# Tuning a nanobody against the thioester hydrolase YbgC

The target is the acyl-CoA thioester hydrolase YbgC from Planctomycetota.

Target sequence: MSTEHFPQNVTVDSNTTQIVPRYVETDQGGVVHHTVYPIYFEVGRTELLRDNGLAYSELEKAGVFFVVSDMTVKYRRPAFYDEKLLLITTCTKTTNARVEHHYELKRAETGVTLAEGTTTLACIDKQGKVCRMPEFMFPED

Starting nanobody, numbered sequentially along the chain: QLQLVESGGGLVQAGGSMRLSCAASRNFKSYAVGWHRQAPGKQRELVAKILLDIPSYADSVKGRFTISRDNTKNTVYLQMNSLKVEDTAVYYCAAARFMSPESYWGQGTQVTVSS

Computed backbone of the complex, before any changes:
Amino acid sequence: MSTEHFPQNVTVDSNTTQIVPRYVETDQGGVVHHTVYPIYFEVGRTELLRDNGLAYSELEKAGVFFVVSDMTVKYRRPAFYDEKLLLITTCTKTTNARVEHHYELKRAETGVTLAEGTTTLACIDKQGKVCRMPEFMFPED
Amino acid sequence: QLQLVESGGGLVQAGGSMRLSCAASRNFKSYAVGWHRQAPGKQRELVAKILLDIPSYADSVKGRFTISRDNTKNTVYLQMNSLKVEDTAVYYCAAARFMSPESYWGQGTQVTVSS
Repeated sequence: MSTEHFPQNVTVDSNTTQIVPRYVETDQGGVVHHTVYPIYFEVGRTELLRDNGLAYSELEKAGVFFVVSDMTVKYRRPAFYDEKLLLITTCTKTTNARVEHHYELKRAETGVTLAEGTTTLACIDKQGKVCRMPEFMFPED
Repeated sequence: QLQLVESGGGLVQAGGSMRLSCAASRNFKSYAVGWHRQAPGKQRELVAKILLDIPSYADSVKGRFTISRDNTKNTVYLQMNSLKVEDTAVYYCAAARFMSPESYWGQGTQVTVSS
């Protein structure tokens, strides 16, 4: 039998994802390399979409594509190989062509914030041209 | 404001079928819509939802329930087949914008499945 998760709400705007950094993601001293954080952010927003009953791969089959147009990362404290981290991903704003997310990465043991960030995704068509998102993805005005 | 009104509930024998309707006061094409149920003494649970034209279901109803949407009638349906006594509950329709809190709820309709 397949295992499936079915959330209690029709939609959610936030998700917490566990991350355990792997050796390949770290430098010689076991510190997560600064270039890895966008990969963690992608994991977080992917899982947030799954909590809403969708996958980016399914949207892509339906002709809905996203690219990152803007990203910020603030590094506060190092994250280390093999420690448990919690990534909190929140969808903070949706317009007719863009989706914005905020990310907070915490050390699970202490609750201390290690990094923060944002992304802006732009909706694009099959030709790579910026387009309007499907109506279901932006707030009613 | 979007208003939702459920209908179609009632009494049905186990093994039977019933279709619930959720009529919206205006176009709801841009909403995620779901059916929740609450049995006496139990927590409310989402059993089916539809986003775009992509339905999804709780394991307890998969294969027996079908959610569908008719945007020309501003209505969402829940076709319930092979009903069991444990499906007895008040069924609520709910709607939300994608990745937003659920903001609109119907009043509920009682479904009672007798053995």

All structures and binding effects here are computational predictions, and none was measured in an experiment.

## Mutant 1

Q: The binder's Arg97 lies against target Phe138 and Pro139, and its backbone hydrogen-bonds to Thr11. What does changing arginine 97 to isoleucine do?

A: Predicted affinity is about the same, so the starting design remains the running best. Ile97 keeps the Thr11 bond and the Pro139 contact but leaves Phe138. A bond made by the backbone needs no particular side chain, which may explain the tolerance.

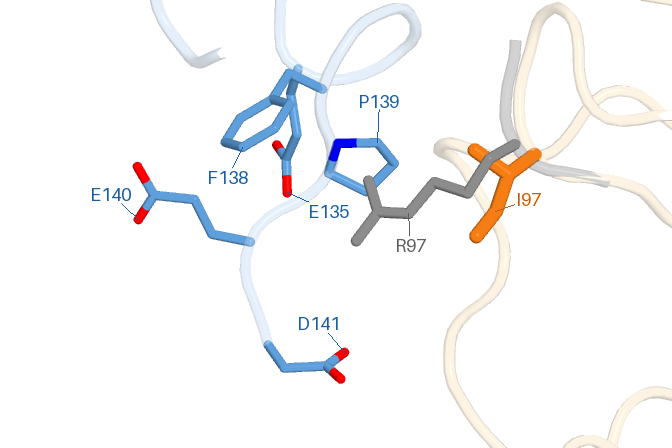
Arginine 97 (gray) to isoleucine (orange), with target residues in blue, including Phe138, Pro139 and Glu140. These views use one predicted model apiece and draw its polar contacts as dashes; the text goes by what most predictions agree on, which may be fewer bonds.

## Mutant 2

Q: What follows from changing alanine 94 to methionine, phenylalanine 98 to isoleucine and glutamate 102 to proline? Ala94 grazes target Val10, and Phe98 sits among target Leu49, Asn52, Leu54, Phe136 and Met137. Glu102 touches target Asn9 and bonds to the Val10 backbone.

A: The mutant ranks worse and is dropped. It has no reliable modelled placement, so contacts cannot explain why. Proline might constrain the binder's CDR3 loop, but any of the changes could be responsible.

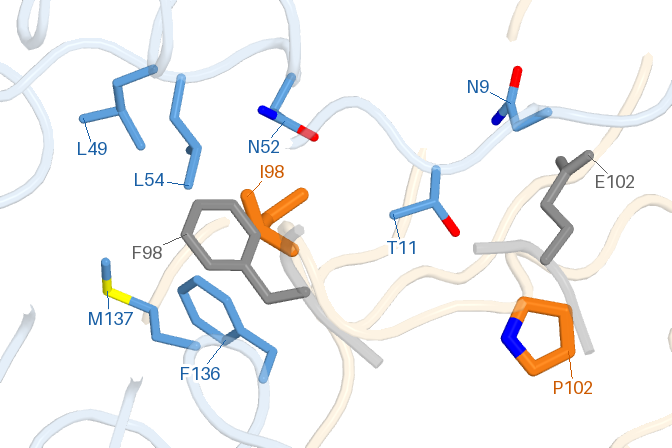
Phenylalanine 98 to isoleucine and glutamate 102 to proline, with target Asn9, Leu49, Leu54 and Phe136.

## Mutant 3

Q: The binder's Tyr57 brushes target Phe6, Arg97 meets target Thr11, Phe138 and Pro139, and Glu102 meets target Asn9 and Val10. What if we change tyrosine 57 to valine, arginine 97 to serine and glutamate 102 to phenylalanine?

A: This is a poorer predicted binder, and the starting design stays. Its position on the target is uncertain, leaving the cause open.

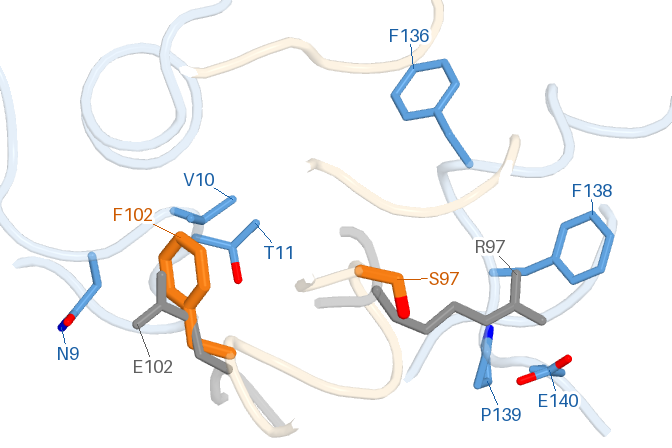
Arginine 97 to serine and glutamate 102 to phenylalanine, overlaid on the earlier design's pose near target Val10, Thr11 and Phe138.

## Mutant 4

Q: Ser56, in the binder's CDR2, only skims target Phe6. How does changing serine 56 to arginine fare?

A: Predicted affinity is higher, and Arg56 joins the running best. It forms a salt bridge with target Glu58 and rests on Gly53, hydrogen-bonding to that residue's backbone. The binder's Lys49 also gains a bond to the backbone of target Asp51. The long, positive side chain probably helps by reaching partners that serine cannot.

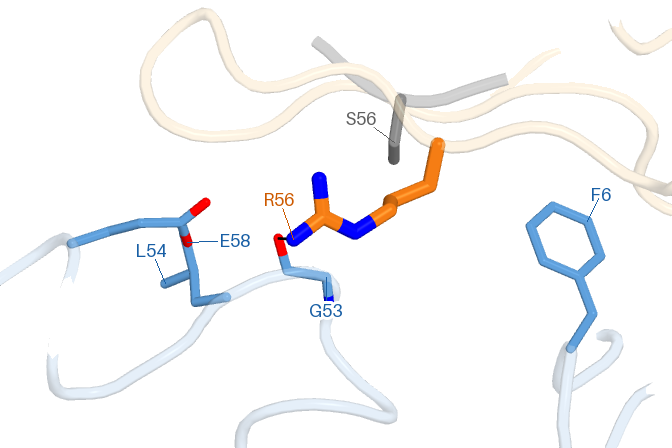
Serine 56 to arginine, with target Phe6, Gly53, Leu54 and Glu58.

## Mutant 5

Q: The binder's Leu51 rests on target Leu54 and Phe136, while Ala96 just reaches target Thr11. What comes of changing leucine 51 to tryptophan and alanine 96 to serine?

A: The mutant ranks far lower, and neither change is kept. No dependable complex emerges. Tryptophan may be too bulky for the hydrophobic spot that leucine occupies, though it is not tested alone.

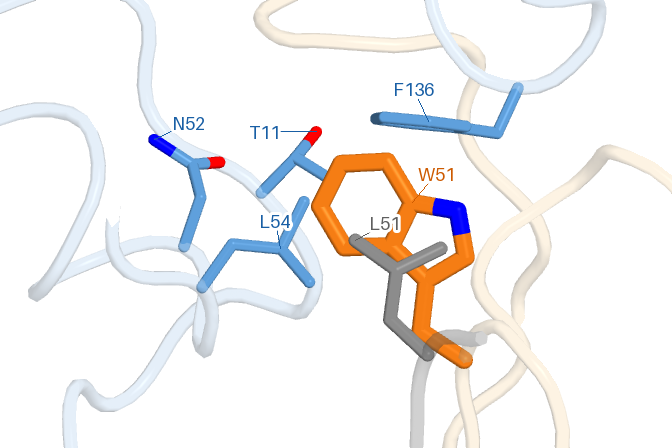
Leucine 51 to tryptophan, with target Asn52, Leu54 and Phe136.

## Mutant 6

Q: Suppose we change arginine 56 to methionine and alanine 96 to serine. Arg56 engages target Gly53 and Glu58, and Ala96 grazes target Thr11. Which way does the prediction move?

A: Predicted affinity is lower, so the running best stands. Met56 touches target Phe6 and Gly53 but makes neither the salt bridge nor the hydrogen bond. Ser96 settles against target Val10 and Thr11, while the binder's Met99 leaves target Asn52. Losing arginine's polar interactions is a plausible cause.

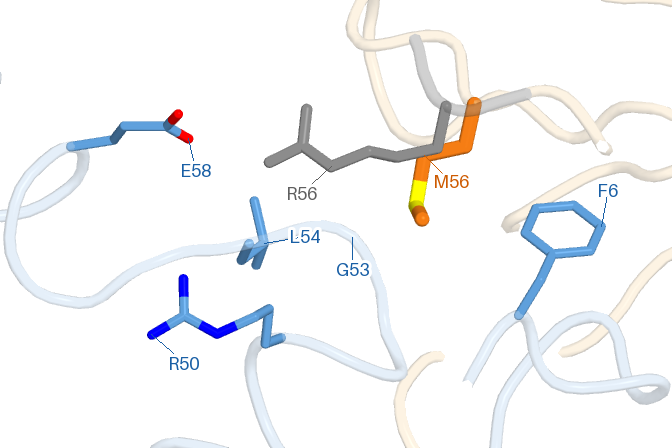
Arginine 56 to methionine, with target Phe6, Gly53 and Glu58.

## Mutant 7

Q: The binder's Lys49 bonds to the backbone of target Asp51, and Leu51 contacts target Leu54 and Phe136. What about changing lysine 49 to glutamine and leucine 51 to tyrosine?

A: The pair ranks far worse and is discarded. The nanobody cannot be placed with confidence. An aromatic ring at 51 may again cause crowding, or neutral glutamine may be a poor substitute for lysine beside a backbone carbonyl.

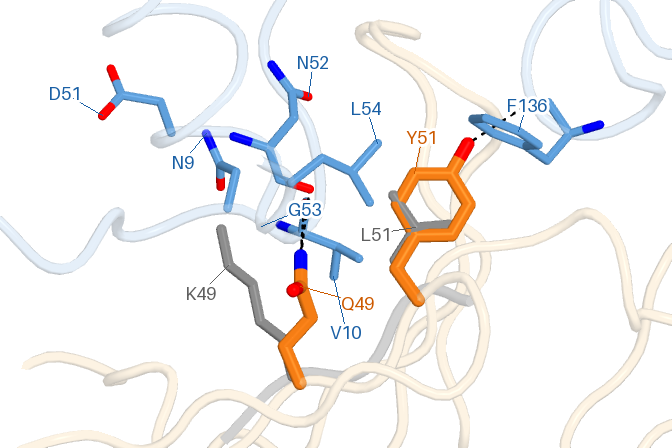
Lysine 49 to glutamine and leucine 51 to tyrosine, with target Val10, Asp51, Leu54 and Phe136.

## Mutant 8

Q: The binder's Ser30 touches target Phe136, and Met99 lies among target Val12, Asp13, Leu48, Asn52 and Cys91. What happens on changing serine 30 to asparagine and methionine 99 to tyrosine?

A: The mutant ranks higher and becomes the running best. Asn30 reaches target Glu135 as well as Phe136, and Tyr99 sits against target Leu48, Asn52 and Cys91. The binder's Arg97 trades target Pro139 for Glu140 and a bond to the Phe138 backbone. The gain could come from the ring's fit or from a closer hold on the target's C-terminal stretch.

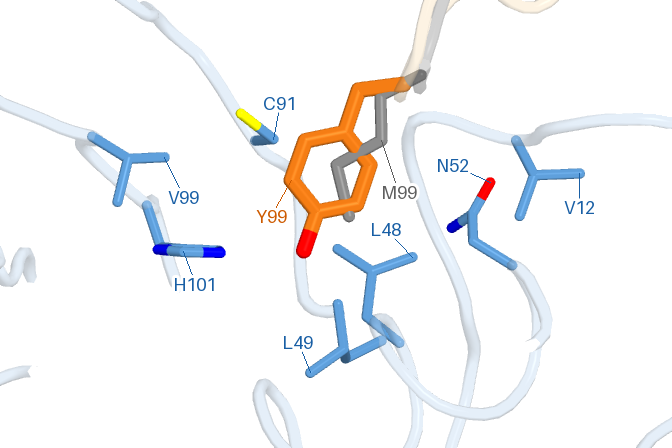
Methionine 99 to tyrosine, with target Leu48, Asn52 and Cys91.

## Mutant 9

Q: What is the effect of changing arginine 56 to glutamate and tyrosine 99 to methionine? Arg56 holds target Gly53 and Glu58, and Tyr99 contacts target Leu48, Asn52 and Cys91.

A: Predicted affinity is much lower, and both changes are set aside. There is no trustworthy pose to inspect. Glutamate would put a negative charge near target Glu58, so repulsion may add to any cost of losing the tyrosine.

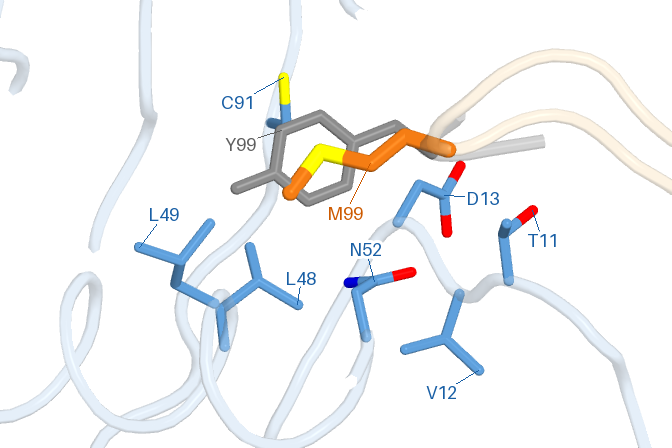
Tyrosine 99 to methionine, with target Val12, Leu48, Asn52 and Cys91.

## Mutant 10

Q: Starting from those same contacts, what if we change arginine 56 to phenylalanine along with tyrosine 99 to methionine?

A: It ranks worse than the running best and is not kept. The nanobody shifts, with Phe56 against target Glu58 and Lys61, and Met99 against target Thr94 and Met137. The binder's Lys49 takes over the Glu58 salt bridge, but its framework loses contacts with target Phe6 and Gln8. Only position 56 differs from mutant 9, which suggests that a neutral ring costs less there than a negative charge.

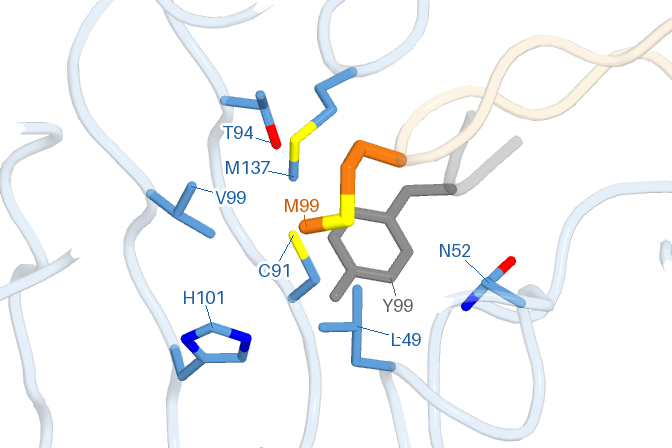
Tyrosine 99 to methionine, with target Asn52, Cys91, Thr94 and Met137.

## Mutant 11

Q: Pro101, in the binder's CDR3, leans on target Asp13. What does changing proline 101 to serine do?

A: The ranking is essentially unchanged, and Pro101 stays. Serine hardly reaches Asp13, while the binder's Lys49 picks up a contact with target Val10. Proline's rigid ring appears dispensable here.

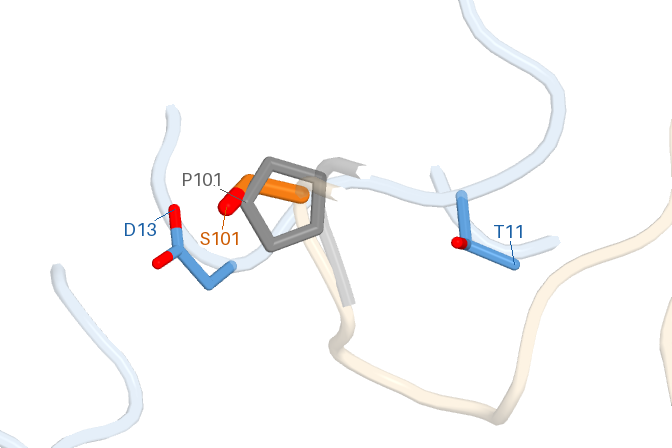
Proline 101 to serine, with target Thr11 and Asp13.

## Mutant 12

Q: How does the binder fare after changing alanine 32 to valine, phenylalanine 98 to leucine and glutamate 102 to lysine? Ala32 skims target Val10 and Thr11, and Phe98 contacts target Leu49, Asn52, Leu54, Phe136 and Met137. Glu102 now has no lasting partner.

A: It ranks about level, so the running best is retained. Val32 meets target Val10. Leu98 gives up target Leu49 and Leu54 but makes a main-chain bond with Phe136. The binder's Asn30 gains a bond to target Glu135, while Arg97 loses its bond to target Thr11. Gains and losses may cancel.

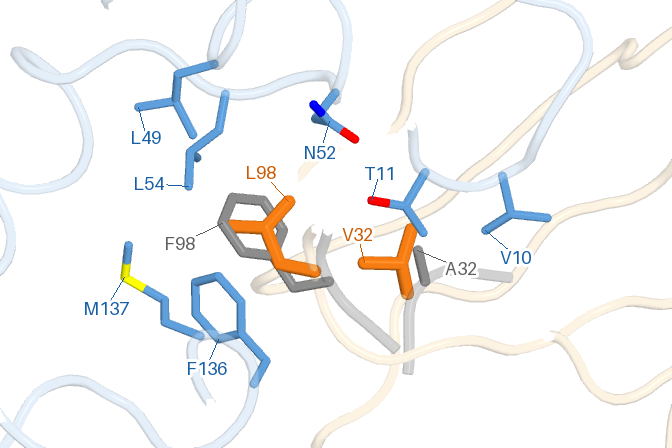
Phenylalanine 98 to leucine and alanine 32 to valine, with target Val10, Asn52, Phe136 and Met137.

## Mutant 13

Q: The binder's Asn30 touches target Glu135 and Phe136, Tyr99 meets target Leu48, Asn52 and Cys91, and Ser103 brushes target Val10. What follows from changing asparagine 30 to serine, tyrosine 99 to methionine and serine 103 to alanine?

A: The result is a poorer predicted binder and is dropped. Ser30 keeps only Phe136, Met99 returns to roughly its earlier site, and Ala103 makes no stable contact. The binder's Arg97 lets go of target Phe138 and Glu140. Undoing the changes of mutant 8 probably explains the decline.

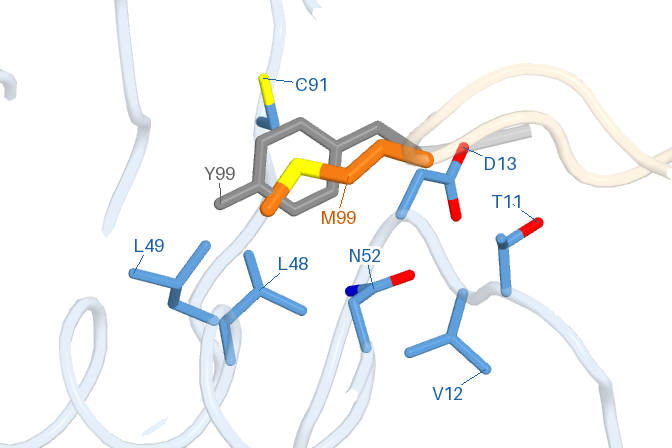
Tyrosine 99 to methionine, with target Val12, Asp13, Leu48, Leu49 and Cys91.

## Mutant 14

Q: What about changing asparagine 30 to glycine, tyrosine 57 to valine and tyrosine 104 to asparagine? Asn30 lies on target Glu135 and Phe136, while Tyr57 and Tyr104 graze target Phe6 and Glu140, respectively.

A: The mutant ranks lower, and nothing carries forward. Gly30 scarcely reaches Phe136, Val57 still grazes Phe6, and Asn104 has no steady partner. The binder's Arg97 again loses target Phe138 and Glu140, hinting that Asn30 helps position it, although neither mutant isolates that effect.

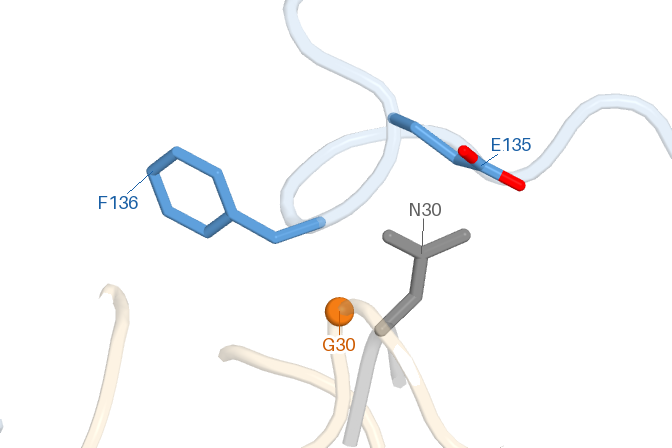
Asparagine 30 to glycine, with target Glu135 and Phe136.

## Mutant 15

Q: The binder's Tyr31 hydrogen-bonds to target Glu140, Ala58 touches target Phe6, and Arg97 engages target Thr11, Phe138 and Glu140. What if we change tyrosine 31 to isoleucine, alanine 58 to tyrosine and arginine 97 to valine?

A: Predicted affinity is far lower, and the running best holds. Ile31 only skims target Phe136, Tyr58 stays on Phe6, and Val97 keeps the Thr11 bond and touches target Pro139. Neither 31 nor 97 now reaches Glu140, a plausible cause. Since isoleucine at 97 is tolerated in mutant 1, valine alone may not account for the drop.

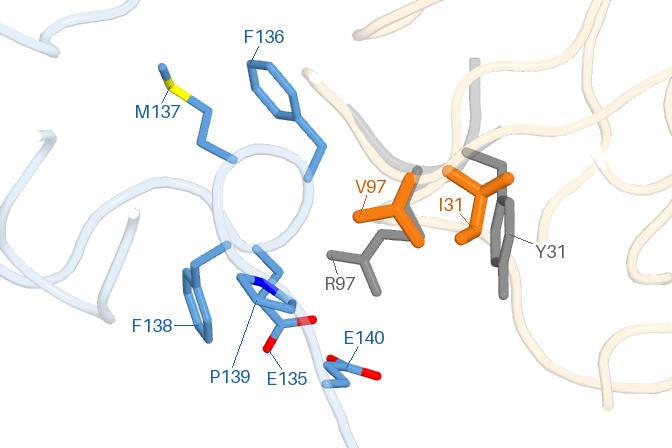
Arginine 97 to valine and tyrosine 31 to isoleucine, with target Phe136, Phe138, Pro139 and Glu140.

## Mutant 16

Q: What comes of changing alanine 32 to valine, leucine 51 to valine and phenylalanine 98 to leucine? Ala32 just reaches target Val10 and Thr11. Leu51 and Phe98 share target Leu54 and Phe136, and Phe98 also meets target Leu49, Asn52 and Met137.

A: This is a far better predicted binder and the new running best. Val32 sits against Val10 and Thr11, Val51 adds target Gly53, and Leu98 keeps Asn52, Phe136 and Met137. The binder's Asn30 gains a bond to target Glu135, though Arg56 loses its bond to Gly53.

Mutant 12 shares Val32 and Leu98 without a gain, which points toward Val51, although that mutant also carries Lys102. A smaller side chain at 51 may let the surfaces settle closer, consistent with the poor showing of the tryptophan and tyrosine mutants.

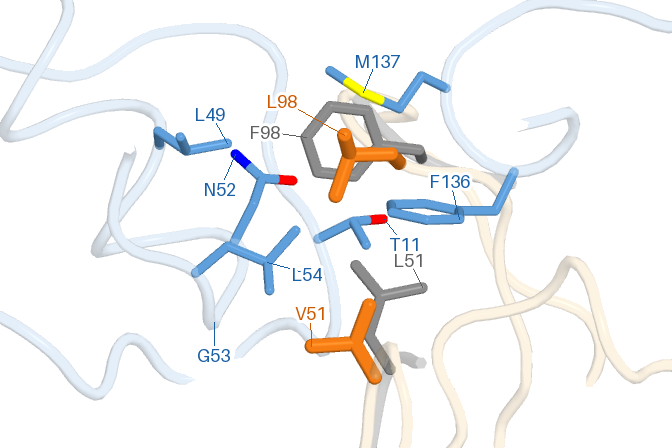
Phenylalanine 98 to leucine and leucine 51 to valine, with target Asn52, Gly53, Leu54, Phe136 and Met137.

## Mutant 17

Q: The binder's Phe28 and Glu102 make no persistent target contact, and Ser103 brushes target Val10. What happens on changing phenylalanine 28 to valine, glutamate 102 to lysine and serine 103 to alanine?

A: The mutant ranks better, and all three changes enter the running best. The new side chains touch no more than the old ones, so direct contacts do not explain it. Elsewhere, the binder's Leu52 gains target Leu59 and Ala62, and Leu98 makes a main-chain bond with target Phe136, while Asn30 loses some of its hold. The effect may work indirectly through loop shape.

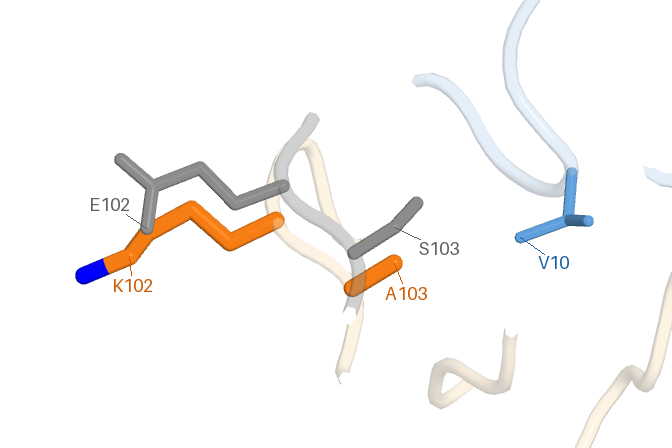
Serine 103 to alanine and glutamate 102 to lysine, with target Val10.

## Mutant 18

Q: The binder's Lys49 bonds to the backbones of target Val10 and Asp51, and Ala58 touches target Phe6. Tyr99 lies among target Leu48, Cys91, Thr94 and Val99, its backbone bonded to Asp13 and Asn52. What about changing lysine 49 to leucine, alanine 58 to arginine and tyrosine 99 to arginine?

A: It ranks much worse and is discarded. Leu49 touches target Phe6 and Pro7 but cannot make lysine's bonds. Arg99 keeps Leu48, Asn52 and Cys91 and loses the rest. These losses seem to outweigh a new salt bridge from Arg58 to target Glu4.

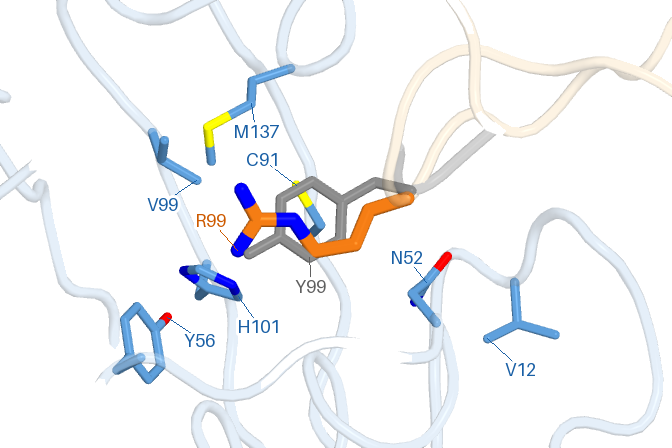
Tyrosine 99 to arginine, with target Asn52, Cys91, Val99 and His101.

## The overall best

Mutant 17 is the overall best. It combines the changes from mutants 4, 8, 16 and 17, ranks far higher than the start and has a confidently predicted interface.

Final sequence: QLQLVESGGGLVQAGGSMRLSCAASRNVKNYVVGWHRQAPGKQRELVAKIVLDIPRYADSVKGRFTISRDNTKNTVYLQMNSLKVEDTAVYYCAAARLYSPKAYWGQGTQVTVSS

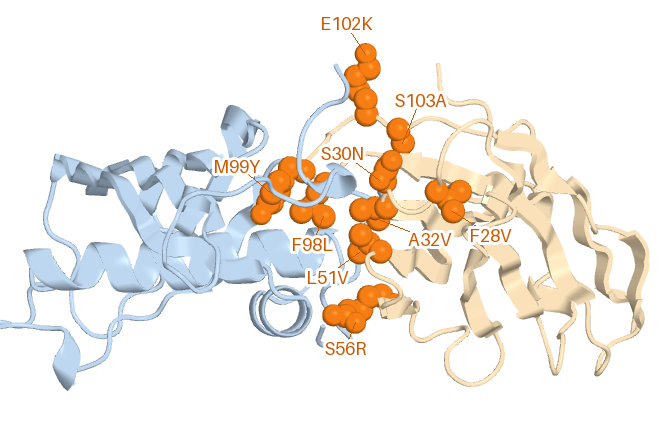
The final complex, with the target pale blue, the binder pale orange and side chains that differ from the start as orange spheres.

## What this target wants

The predictions favor modest hydrophobic side chains around target Leu54 and Phe136, supplied by the binder's Val51, Leu52 and Leu98. They also favor designs with tyrosine at 99, beside target Leu48 and Cys91. Along the target's N-terminal loop, the binder's Val32, Leu46 and Ala58 provide nonpolar contacts, while the CDR3 backbone bonds to target Thr11 and Asp13.

Around these contacts, the predictions favor positive charges and hydrogen-bond donors. Arginine at 56, facing target Glu58, is the only gain shown by a single change. The best design also uses Lys49 to reach the target's backbone, Asn30 beside target Glu135, and Arg26, Tyr31, Arg97 and Tyr104 around target Glu140.

The predictions disfavor large aromatics at binder position 51, acidic or hydrophobic residues at 56, replacing Lys49, and giving up contacts with target Glu140. These cautions are inferences, because each comes from mutants with several changes.